Interviewer: The target is a HIT domain-containing protein from Auchenorrhyncha, and the binder is a 63-residue miniprotein.

Target sequence: MAGWKFSLLNSMKDPELVVKSDDQIVIMKDKYPKAKFHYLVLPKDDISSINSLDTSHLTVLKYMDEQARKFIHNHYEDVVFWLGYHARPSLQRLHLHLISDDFQGSGLKTAKHWNSYTTHFFLPSSKIIDDLEKFGSVRLPDDDKCNEYLKSKLRCHKCSLCPPNMPALKKHLETHS

Starting binder, our first template: MRFFRAIDVENEEEAEAFARALLSRGYDDPASALRPIQFYFYRGNDEAIERLLAIFLRVRRER

This is the structural model for those sequences.
Amino acid sequence: MAGWKFSLLNSMKDPELVVKSDDQIVIMKDKYPKAKFHYLVLPKDDISSINSLDTSHLTVLKYMDEQARKFIHNHYEDVVFWLGYHARPSLQRLHLHLISDDFQGSGLKTAKHWNSYTTHFFLPSSKIIDDLEKFGSVRLPDDDKCNEYLKSKLRCHKCSLCPPNMPALKKHLETHS
Amino acid sequence: MRFFRAIDVENEEEAEAFARALLSRGYDDPASALRPIQFYFYRGNDEAIERLLAIFLRVRRER
């Protein structure tokens, strides 16, 4: 009966994916990692997506951010992670991405995947918290902007190279390690 | 170097070490370096972000 949009609810209970769990959050491996290290931080509270956020969620959002940073600090040395949310997620249950900047994951297959992390479609965790504190609501790009970001010309996230396709991008990314 | 530890941006040595680590990992475009700076070390403190980016640009120029 579970639709594919709710698959994270089952994954949050899978001991092979979960790496940390407490009263408030779960940290789990992404099932289709887009980088060498790719984790999700999810609240145990039933928060469906970034569109559901208001100021009552500030405490859990700050906790998720803090715990993500502690997890990385405790388990990794000399690895750069990006921390953020997709502006328009496809899966239900709010989830913070923790993704290493190598983007050498077997799940990285399409230009849409790439652009979802490397354009303004990917919103920093700190920006979400700041929006709520300043404005009382998260300021998100609208659907037209989201579509524009996802269809962006491929561009390296570290330098000015614009590879013509995903195979060329993936080959180029190898030069950054 | 651990990228997710507290960095004292007023400590020149720590800020420069962070900048060198980004450069060694291939962040050579200033707009691109802004991303890891924004993700890791900064909640609601635009001055710290600007200071780190300025240090990044200086260290990049000197190498």
């Amino acid at each position: 009966m579970a639709g594919w949009k709710f698959s994270l609810l089952n994954s949050m209970k899978d001991p092979e994916l979960v790496v940390k769990s407490d009263d408030q959050i779960v940290i789990m491996k992404d099932k289709y990692p887009k980088a060498k290290f790719h984790y999700l931080v999810l609240p145990k509270d039933d928060i469906s997506s970034i569109n559901s956020l208001d100021t009552s969620h500030l405490t859990v959002l700050k906790y998720m951010d803090e715990q993500a940073r502690k997890f990385i600090h405790n388990h990794y040395e000399d690895v750069v992670f990006w921390l953020g949310y997709h502006a328009r997620p496809s899966l239900q249950r709010l989830h913070l991405h923790l993704i290493s900047d190598d983007f050498q994951g077997s799940g990285l297959k399409t230009a849409k995947h790439w652009n979802s992390y490397t354009t303004h479609f990917f919103l920093p965790s700190s920006k979400i918290i700041d929006d709520l504190e300043k404005f009382g609501s998260v300021r998100l790009p609208d659907d037209d902007k989201c579509n524009e970001y996802l269809k962006s010309k491929l561009r390296c996230h570290k330098c000015s190279l614009c590879p013509p396709n995903m195979p060329a991008l993936k080959k180029h990314l190898e030069t950054h390690s | 170097m651990r990228f997710f530890r507290a960095i004292d941006v007023e400590n020149e040595e720590e800020a420069e070490a962070f900048a060198r680590a980004l450069l060694s990992r291939g962040y050579d475009d200033p707009a691109s370096a802004l991303r890891p700076i924004q993700f890791y070390f900064y909640r609601g403190n635009d001055e710290a972000i600007e200071r780190l980016l300025a240090i990044f640009l200086r260290v990049r120029r000197e190498r």

Every structure and every binding outcome discussed here is computed, not measured.

Interviewer: Take G26S + S32T + P36D. In the template, binder G26 lightly touches the target's K158 and H176, and P36 does the same to V80 and W82. The S32 side chain hydrogen-bonds to the backbone of H157 and lies against K158. If these mutations were made, would you call the result a stronger or weaker binder?

Designer: Weaker, and by a large margin in the prediction. The model finds no dependable placement for this candidate, so there are no new contacts to read. One plausible factor is P36D, which puts a charge beside the greasy V80 and W82, but the three mutations can't be separated. The template stays.

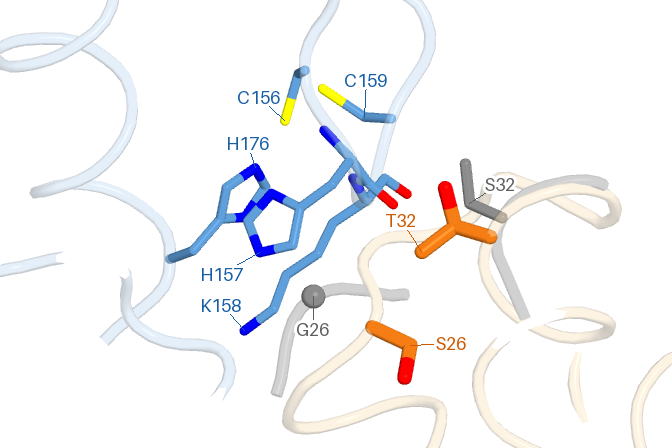
Close-up of S32T and G26S near target residues C156, H157, K158, C159 and H176, with the old side chains gray, the new ones orange and the target's blue. The close-ups each come from a single predicted structure, whose polar contacts are dashed; the text follows the consensus of the predictions, so the two can differ.

Interviewer: Next, Y27E + R35A + F39Y. Binder Y27 hydrogen-bonds to the target's W82 and D101 and rests on D101 and K158. R35 covers W82, and its side chain bonds to the backbone of F122. F39 sits among W82, L83, F122 and P124, while its backbone bonds to R69. How would the mutations change the interaction with the target?

Designer: They would weaken it severely, according to the model, which again can't place the candidate reliably. The likely trouble is lost chemistry: E27 brings a negative charge near the target's own negative D101, and A35 is too short to replace arginine's hydrogen bond. The template is unchanged.

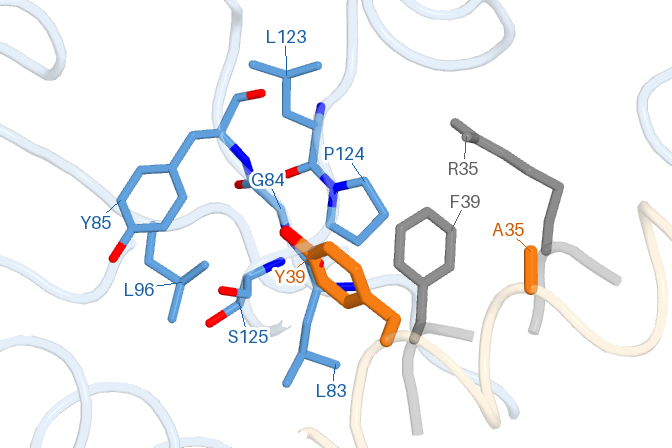
Close-up of F39Y and R35A, laid onto the template's pose, with target residues L83, G84, Y85, L96, L123, P124 and S125.

Interviewer: Now R25P + Q38I + F39V. Binder R25 does several jobs: its side chain bonds to the backbone of D78, forms a salt bridge with D101 and lies on V80, though it also sits near the like-charged K158. Its backbone bonds to K158 too. Q38 just grazes S126, and F39 fills the W82, L83, F122 and P124 patch. Is this change harmful or helpful to the complex with the target?

Designer: Harmful, with a large predicted loss and no trustworthy pose. Proline tends to disrupt helices, and position 25 is in helix 1; it also lacks arginine's charge. That is a reasonable suspicion, not proof, because F39 shrinks at the same time. We keep the template.

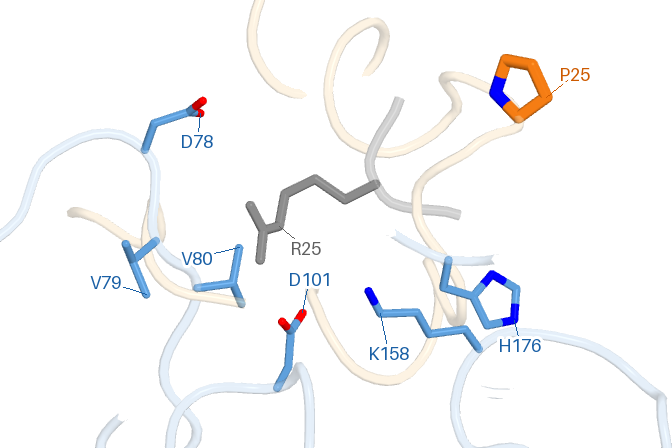
Close-up of R25P, laid onto the template's pose, with target residues D78, V79, V80, D101, K158 and H176.

Interviewer: What about R25V + R35F + F39S? The same R25 contacts with D78, V80, D101 and K158 are at stake, along with R35 on W82 and F122, and F39 in its hydrophobic patch. Would these mutations help or hurt the interaction with the target?

Designer: Hurt, in the prediction, though less drastically than the earlier candidates. The pose is still not reliable. Serine is small and polar where phenylalanine was large and greasy, and neither V25 nor F35 can make the hydrogen bonds of the arginine it replaces. The template stands.

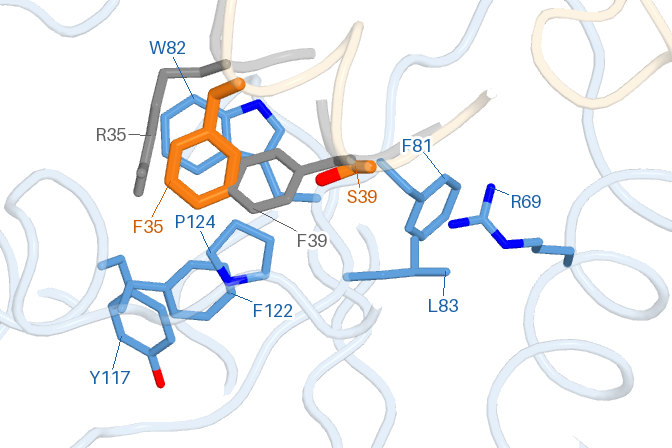
Close-up of F39S and R35F with target residues R69, F81, W82, L83, Y117, F122 and P124.

Interviewer: Then R2V + F4G + F39R. Binder R2 bonds through its side chain to the backbone of H73 and lies on E77. F4 rests on I72, H73, F81 and L83, and F39 is still against W82, L83, F122 and P124. Would the R2V + F4G + F39R variant hurt the binder's grip on the target?

Designer: Yes, it would weaken predicted binding by a wide margin, and no dependable pose emerges. The probable reason is that two aromatic rings disappear from hydrophobic surroundings, one of them replaced by a charged arginine. The template holds.

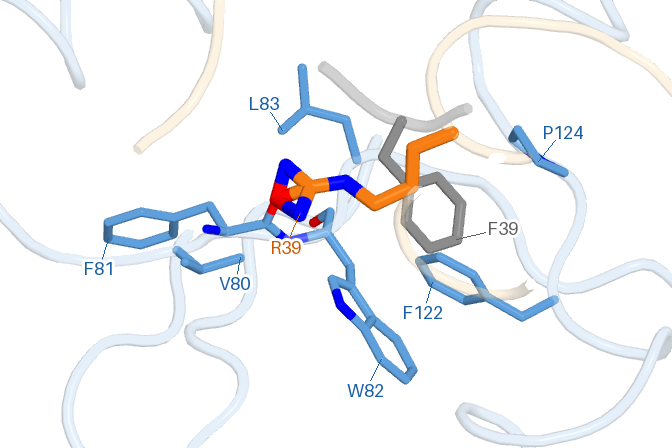
Close-up of F39R with target residues V80, F81, W82, L83, F122 and P124.

Interviewer: Consider M1I + P36Y + F39V. Binder M1 pairs backbone to backbone with D78, P36 only brushes V80 and W82, and F39 has the contacts we've described. Does this set strengthen or weaken the complex with the target?

Designer: Weakens it, the model says, by a plain but not extreme amount. This time there are contacts to compare. Y36 settles properly against V80 and W82, but V39 reaches only W82 and P124, and its backbone bond to R69 is gone. I1 merely grazes E77 and D78, R2 loses its bond to H73, and F3 leaves D78. Valine's smaller side chain probably leaves the patch underfilled. The template remains.

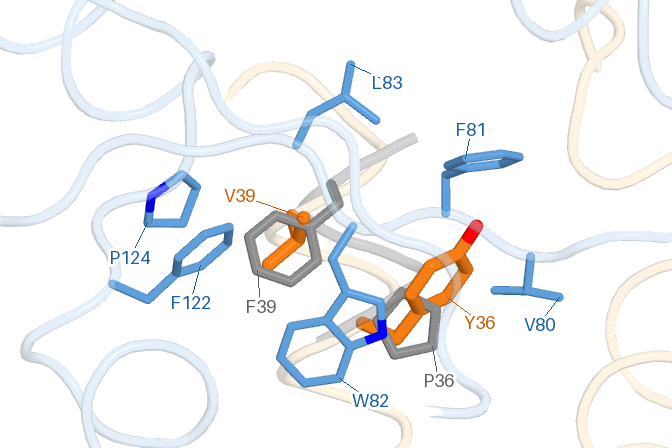
Close-up of F39V and P36Y with target residues V80, F81, W82, L83, F122 and P124.

Interviewer: Now F3L + D28T + Q38E. Binder F3 lies on D78, V79 and V80. D28 pairs backbone to backbone with K158 and touches C159, and Q38 just meets S126. If F3L + D28T + Q38E were made, would you call the result a stronger or weaker binder?

Designer: Stronger, by prediction, so this candidate becomes the template. L3 keeps only V80, T28 keeps the backbone pairing but loses C159, and E38 still only brushes S126. M1 also gives up its bond to D78. The visible gain is elsewhere: binder Y42 now rests on S126 and K127 and hydrogen-bonds to D130. That may be what pays, but no single mutation can claim the credit.

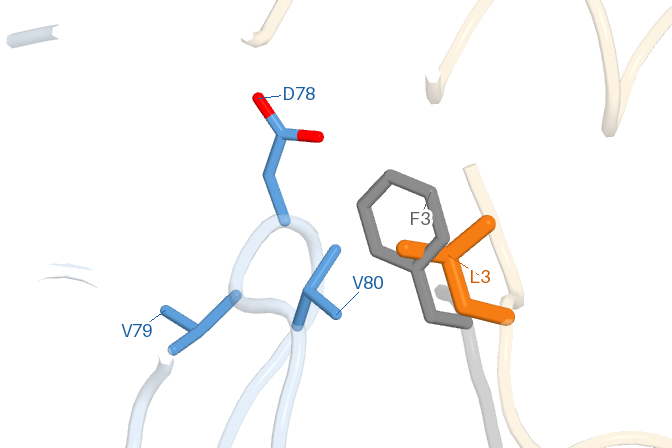
Close-up of F3L with target residues D78, V79 and V80.

Interviewer: On that new template, R5V + L34R + G44L. Binder R5 lies on H73, L34 has no lasting contact with the target, and G44's backbone bonds to K134. How would the mutations change the interaction with the target?

Designer: They would weaken it greatly, in the model's view, and the pose is lost. V5 gives up arginine's charge and hydrogen-bonding ability, which may matter beside H73. The contacts can't tell us which mutation does the damage. The template stays.

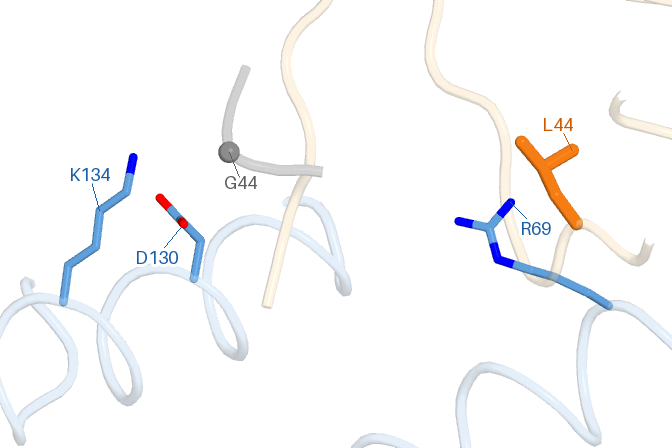
Close-up of G44L, laid onto the template's pose, with target residues R69, D130 and K134.

Interviewer: Try S32G + F39L + Y40T. The S32 side chain bonds to the backbone of H157 and lies on K158. F39 covers W82, L83, F122 and P124. Binder Y40 rests on V80, its side chain bonds to the backbone of F81, and its own backbone bonds to R69. Is that harmful or helpful to the complex with the target?

Designer: Harmful, by a plain predicted margin. G32 only grazes H157, since glycine has no side chain to hydrogen-bond, which probably contributes. L39 keeps W82, L83 and the backbone bond to R69, but loses F122 and P124. T40 hardly meets R69, and Y42 trades K127 and D130 for D65. We carry on from the same template.

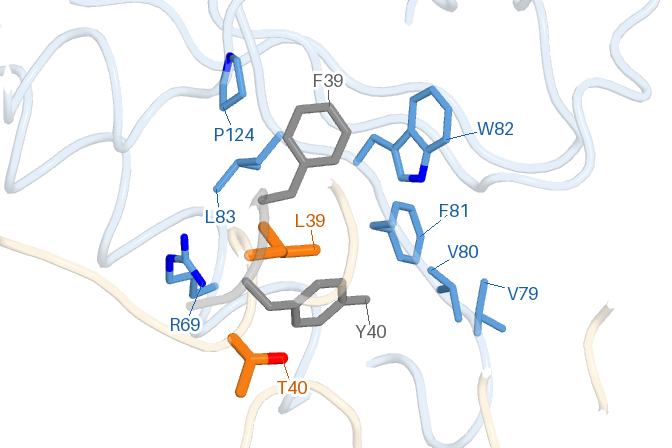
Close-up of F39L and Y40T with target residues R69, V79, V80, F81, W82, L83 and P124.

Interviewer: And R2E + S32R + R35Q? Binder R2 now only skims H73 and E77. S32 has its H157 bond and K158 contact, while R35 lies on W82 and its side chain bonds to the backbones of T119 and F122. Would these mutations help or hurt the interaction with the target?

Designer: Hurt, the prediction says, despite some attractive new contacts. E2 forms a salt bridge with R69, and R32 bonds to the backbones of T118 and C156. But the whole binder shifts: F39 leaves W82 for H120, and Q35 is left with H120 alone. R32 also sits near the target's like-charged R155, a likely source of strain. The template is kept.

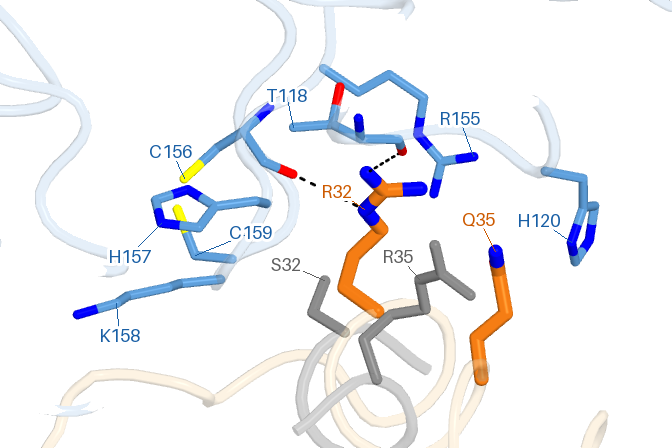
Close-up of S32R and R35Q with target residues T118, H120, R155, C156, H157, K158 and C159.

Interviewer: Now P36V + Y40T + G44L. Binder P36 brushes V80 and W82. Y40 has its V80, F81 and R69 contacts, and G44's backbone bonds to K134. Would this variant hurt the binder's grip on the target?

Designer: No, it would improve it, in the prediction, and it becomes the template. The mutated positions gain nothing themselves: V36 touches the same two residues lightly, T40 keeps only its backbone bond to R69, and L44 has no steady target contact. Meanwhile D29 forms a salt bridge with R155, R35 moves from W82 to H120, and E38 reaches P124. F39 loses L83 packing and its R69 bond. The new salt bridge may help, but the contacts don't settle the cause.

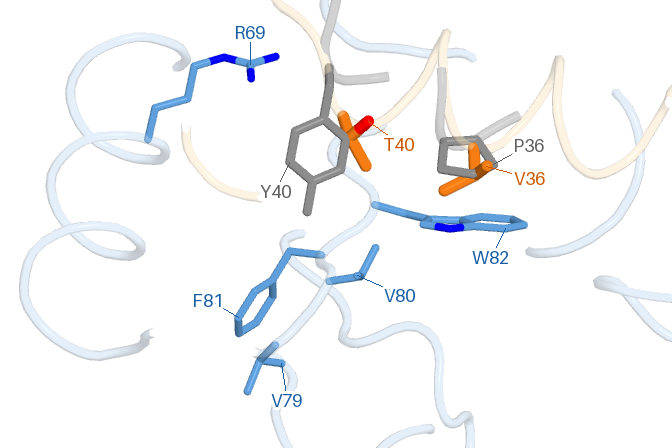
Close-up of Y40T and P36V with target residues R69, V79, V80, F81 and W82.

Interviewer: With this template, Y27E + R35I + F39Y. Binder Y27 bonds to W82 and D101 and rests on K158. R35's side chain bonds to H120 and to the backbones of T119 and F122. F39 lies among W82, G84, F122, L123 and P124, and pairs backbone to backbone with L83. Does the set strengthen or weaken the complex with the target?

Designer: Weakens it heavily, as modelled, with no reliable pose. Isoleucine can't make any of arginine's side-chain hydrogen bonds, and E27 again faces D101 with the same charge. Those are the likeliest problems, though the three changes arrive together. The template stays.

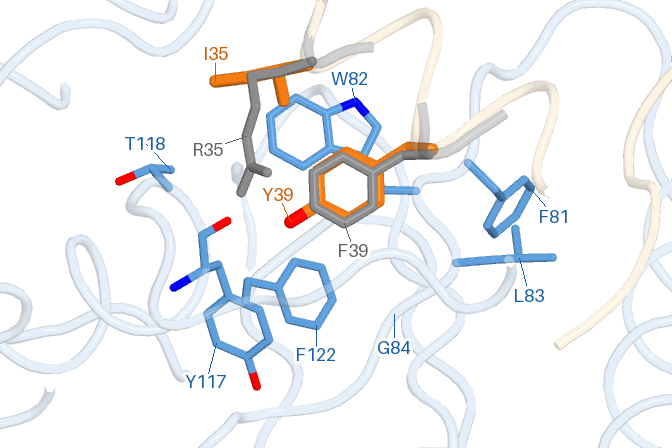
Close-up of F39Y and R35I, laid onto the template's pose, with target residues F81, W82, L83, G84, Y117, T118 and F122.

Interviewer: R5H + R25A + F39W next. Binder R5 hydrogen-bonds to H73 and lies on it. R25's side chain bonds to the backbone of D78 and covers V80, while its backbone bonds to K158. F39 has the broad contact you've just heard. If these were made, would you call the result a stronger or weaker binder?

Designer: Weaker, and far weaker in the prediction. H5 only grazes H73, and A25 keeps just the backbone bond to K158, being too short for the rest. W39 holds W82 and P124 but loses its other partners. D29 also drops R155 and R35 drops H120, while Y42 gains S126 and I129. The template is unchanged.

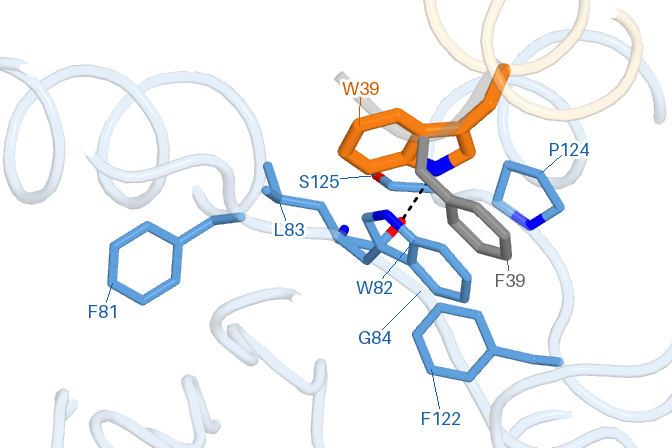
Close-up of F39W with target residues F81, W82, L83, G84, F122, P124 and S125.

Interviewer: What of R5F + R25E + S32D? That touches R5 on H73, R25 on D78, V80 and K158, and S32 on H157 and K158. How would it change the interaction with the target?

Designer: It would weaken it substantially, by the model's estimate. F5 does lie on R69 and H73, and D32 gains a salt bridge with R155. But E25 sits close to the target's D101, negative against negative, which is a probable cost. Y27 loses W82, and D29 loses K158 and C159. The template holds.

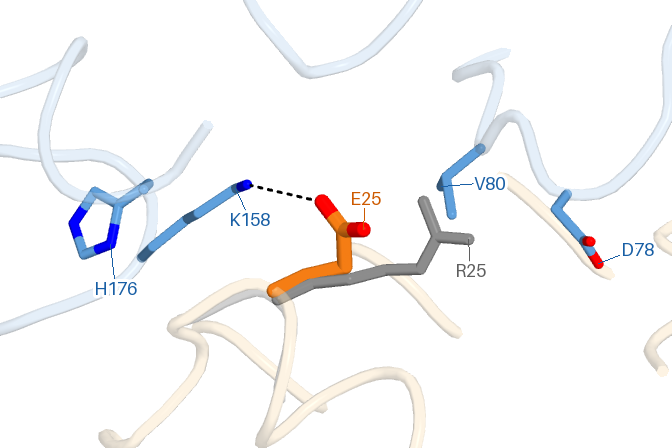
Close-up of R25E with target residues D78, V80, K158 and H176.

Interviewer: M1A + Y27Q + Y42E, then. Binder M1 skims E77 and D78, Y27 has W82, D101 and K158, and Y42 rests on D65 and R69. Is this harmful or helpful to the complex with the target?

Designer: Harmful, with a large predicted drop and no dependable pose. Two aromatic rings vanish, and E42 would bring a negative charge towards D65. Either could matter; the candidate can't say which. The template stays.

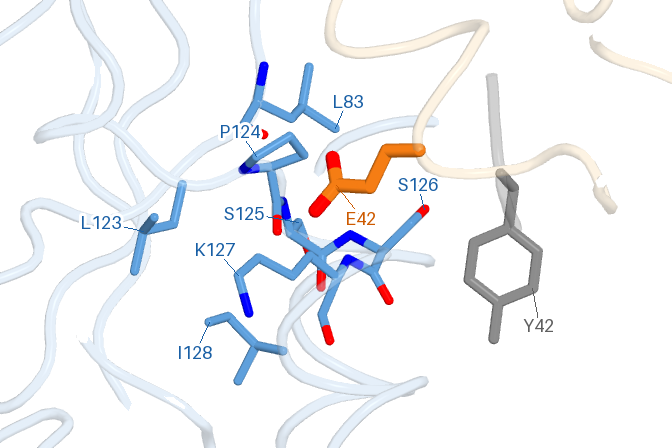
Close-up of Y42E, laid onto the template's pose, with target residues L83, L123, P124, S125, S126, K127 and I128.

Interviewer: Now D29E + F39W + T40S. Binder D29 has a salt bridge with R155, a backbone pairing with K158 and contact with C159. F39 is in its patch, and T40's backbone bonds to R69. Would these mutations help or hurt the interaction with the target?

Designer: Hurt, and badly, in the prediction. E29 has the same charge but is longer, and it loses both R155 and K158, perhaps because the extra length doesn't fit. W39 keeps L83, W82, F122 and P124 but not G84 or L123. S40 adds a side-chain bond to the backbone of F81, and R25 regains D101, yet Y27, R35 and E38 each lose a contact. We retain the template.

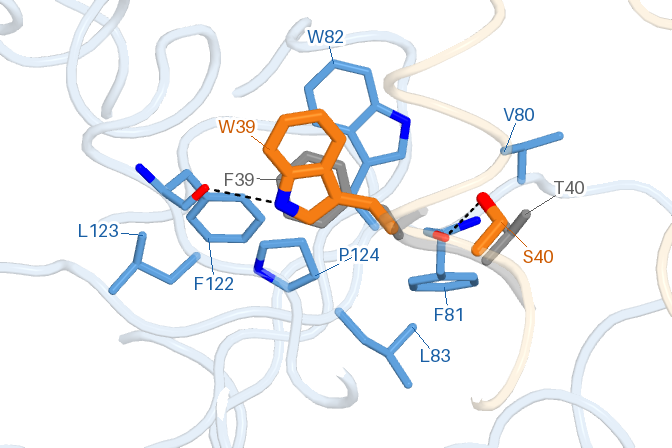
Close-up of F39W and T40S with target residues V80, F81, W82, L83, F122, L123 and P124.

Interviewer: And F4G + S32G + F39L? Binder F4 now rests on V80, S32 has its H157 bond and K158 contact, and F39 covers its patch. Would this variant hurt the binder's grip on the target?

Designer: No, predicted binding should hold about steady, so the template isn't replaced. That is surprising, because contacts are lost: G4 and G32 only graze I72 and H157, Y27 loses W82, D29 loses R155, and E38 loses P124. L39 keeps W82, F122, P124 and the L83 pairing; leucine is still greasy, which may soften the change. The contacts don't fully explain the tie.

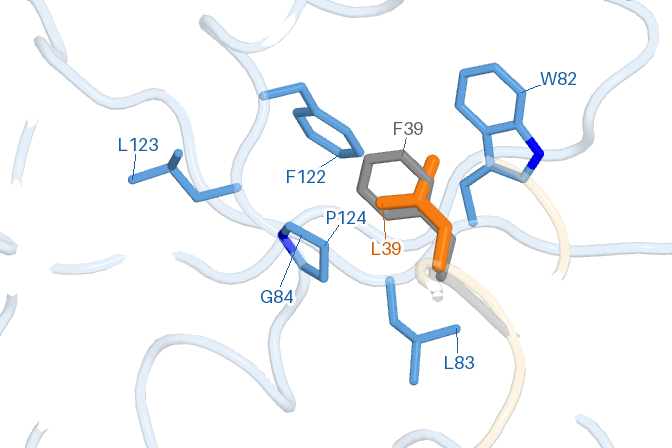
Close-up of F39L with target residues W82, L83, G84, F122, L123 and P124.

Interviewer: Which design is the overall best?

Designer: The template carrying F3L + D28T + Q38E and P36V + Y40T + G44L. It is predicted to be far better than the start, with a confident modelled interface.

Final binder: MRLFRAIDVENEEEAEAFARALLSRGYTDPASALRVIEFTFYRLNDEAIERLLAIFLRVRRER

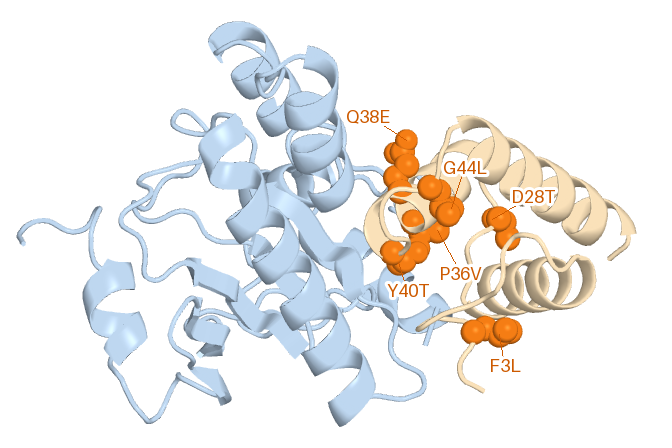
The whole final complex, with the target pale blue, the binder pale orange and the side chains that differ from the start shown as orange spheres.

Interviewer: So what does this target want from a binder?

Designer: The predictions favor a greasy side chain at 39, against W82, F122 and P124. Phenylalanine is the best supported; leucine appears in one weaker candidate and one tie, while tyrosine, tryptophan, valine, serine and arginine appear only in weaker ones. They also favor arginine at 25 and 35, where hydrogen bonds reach D78 and the T119 to F122 stretch, and tyrosine at 27, beside W82, D101 and K158. Every replacement tried at those three positions sits in a weaker candidate.

Arginine at 5 suits H73, and aspartate at 29 suits R155 and K158. Serine at 32 is a sound default, but glycine there has one loss and one tie. Positions 3, 28, 36, 38, 40 and 44 tolerate change, at least in the winning combinations.

What to avoid is negative charge near D101, charge or small polar groups in the patch around 39, and proline at 25. All of this keeps some doubt, because the mutations always came in threes. A new contact alone isn't a safe guide either: several weaker candidates gained salt bridges.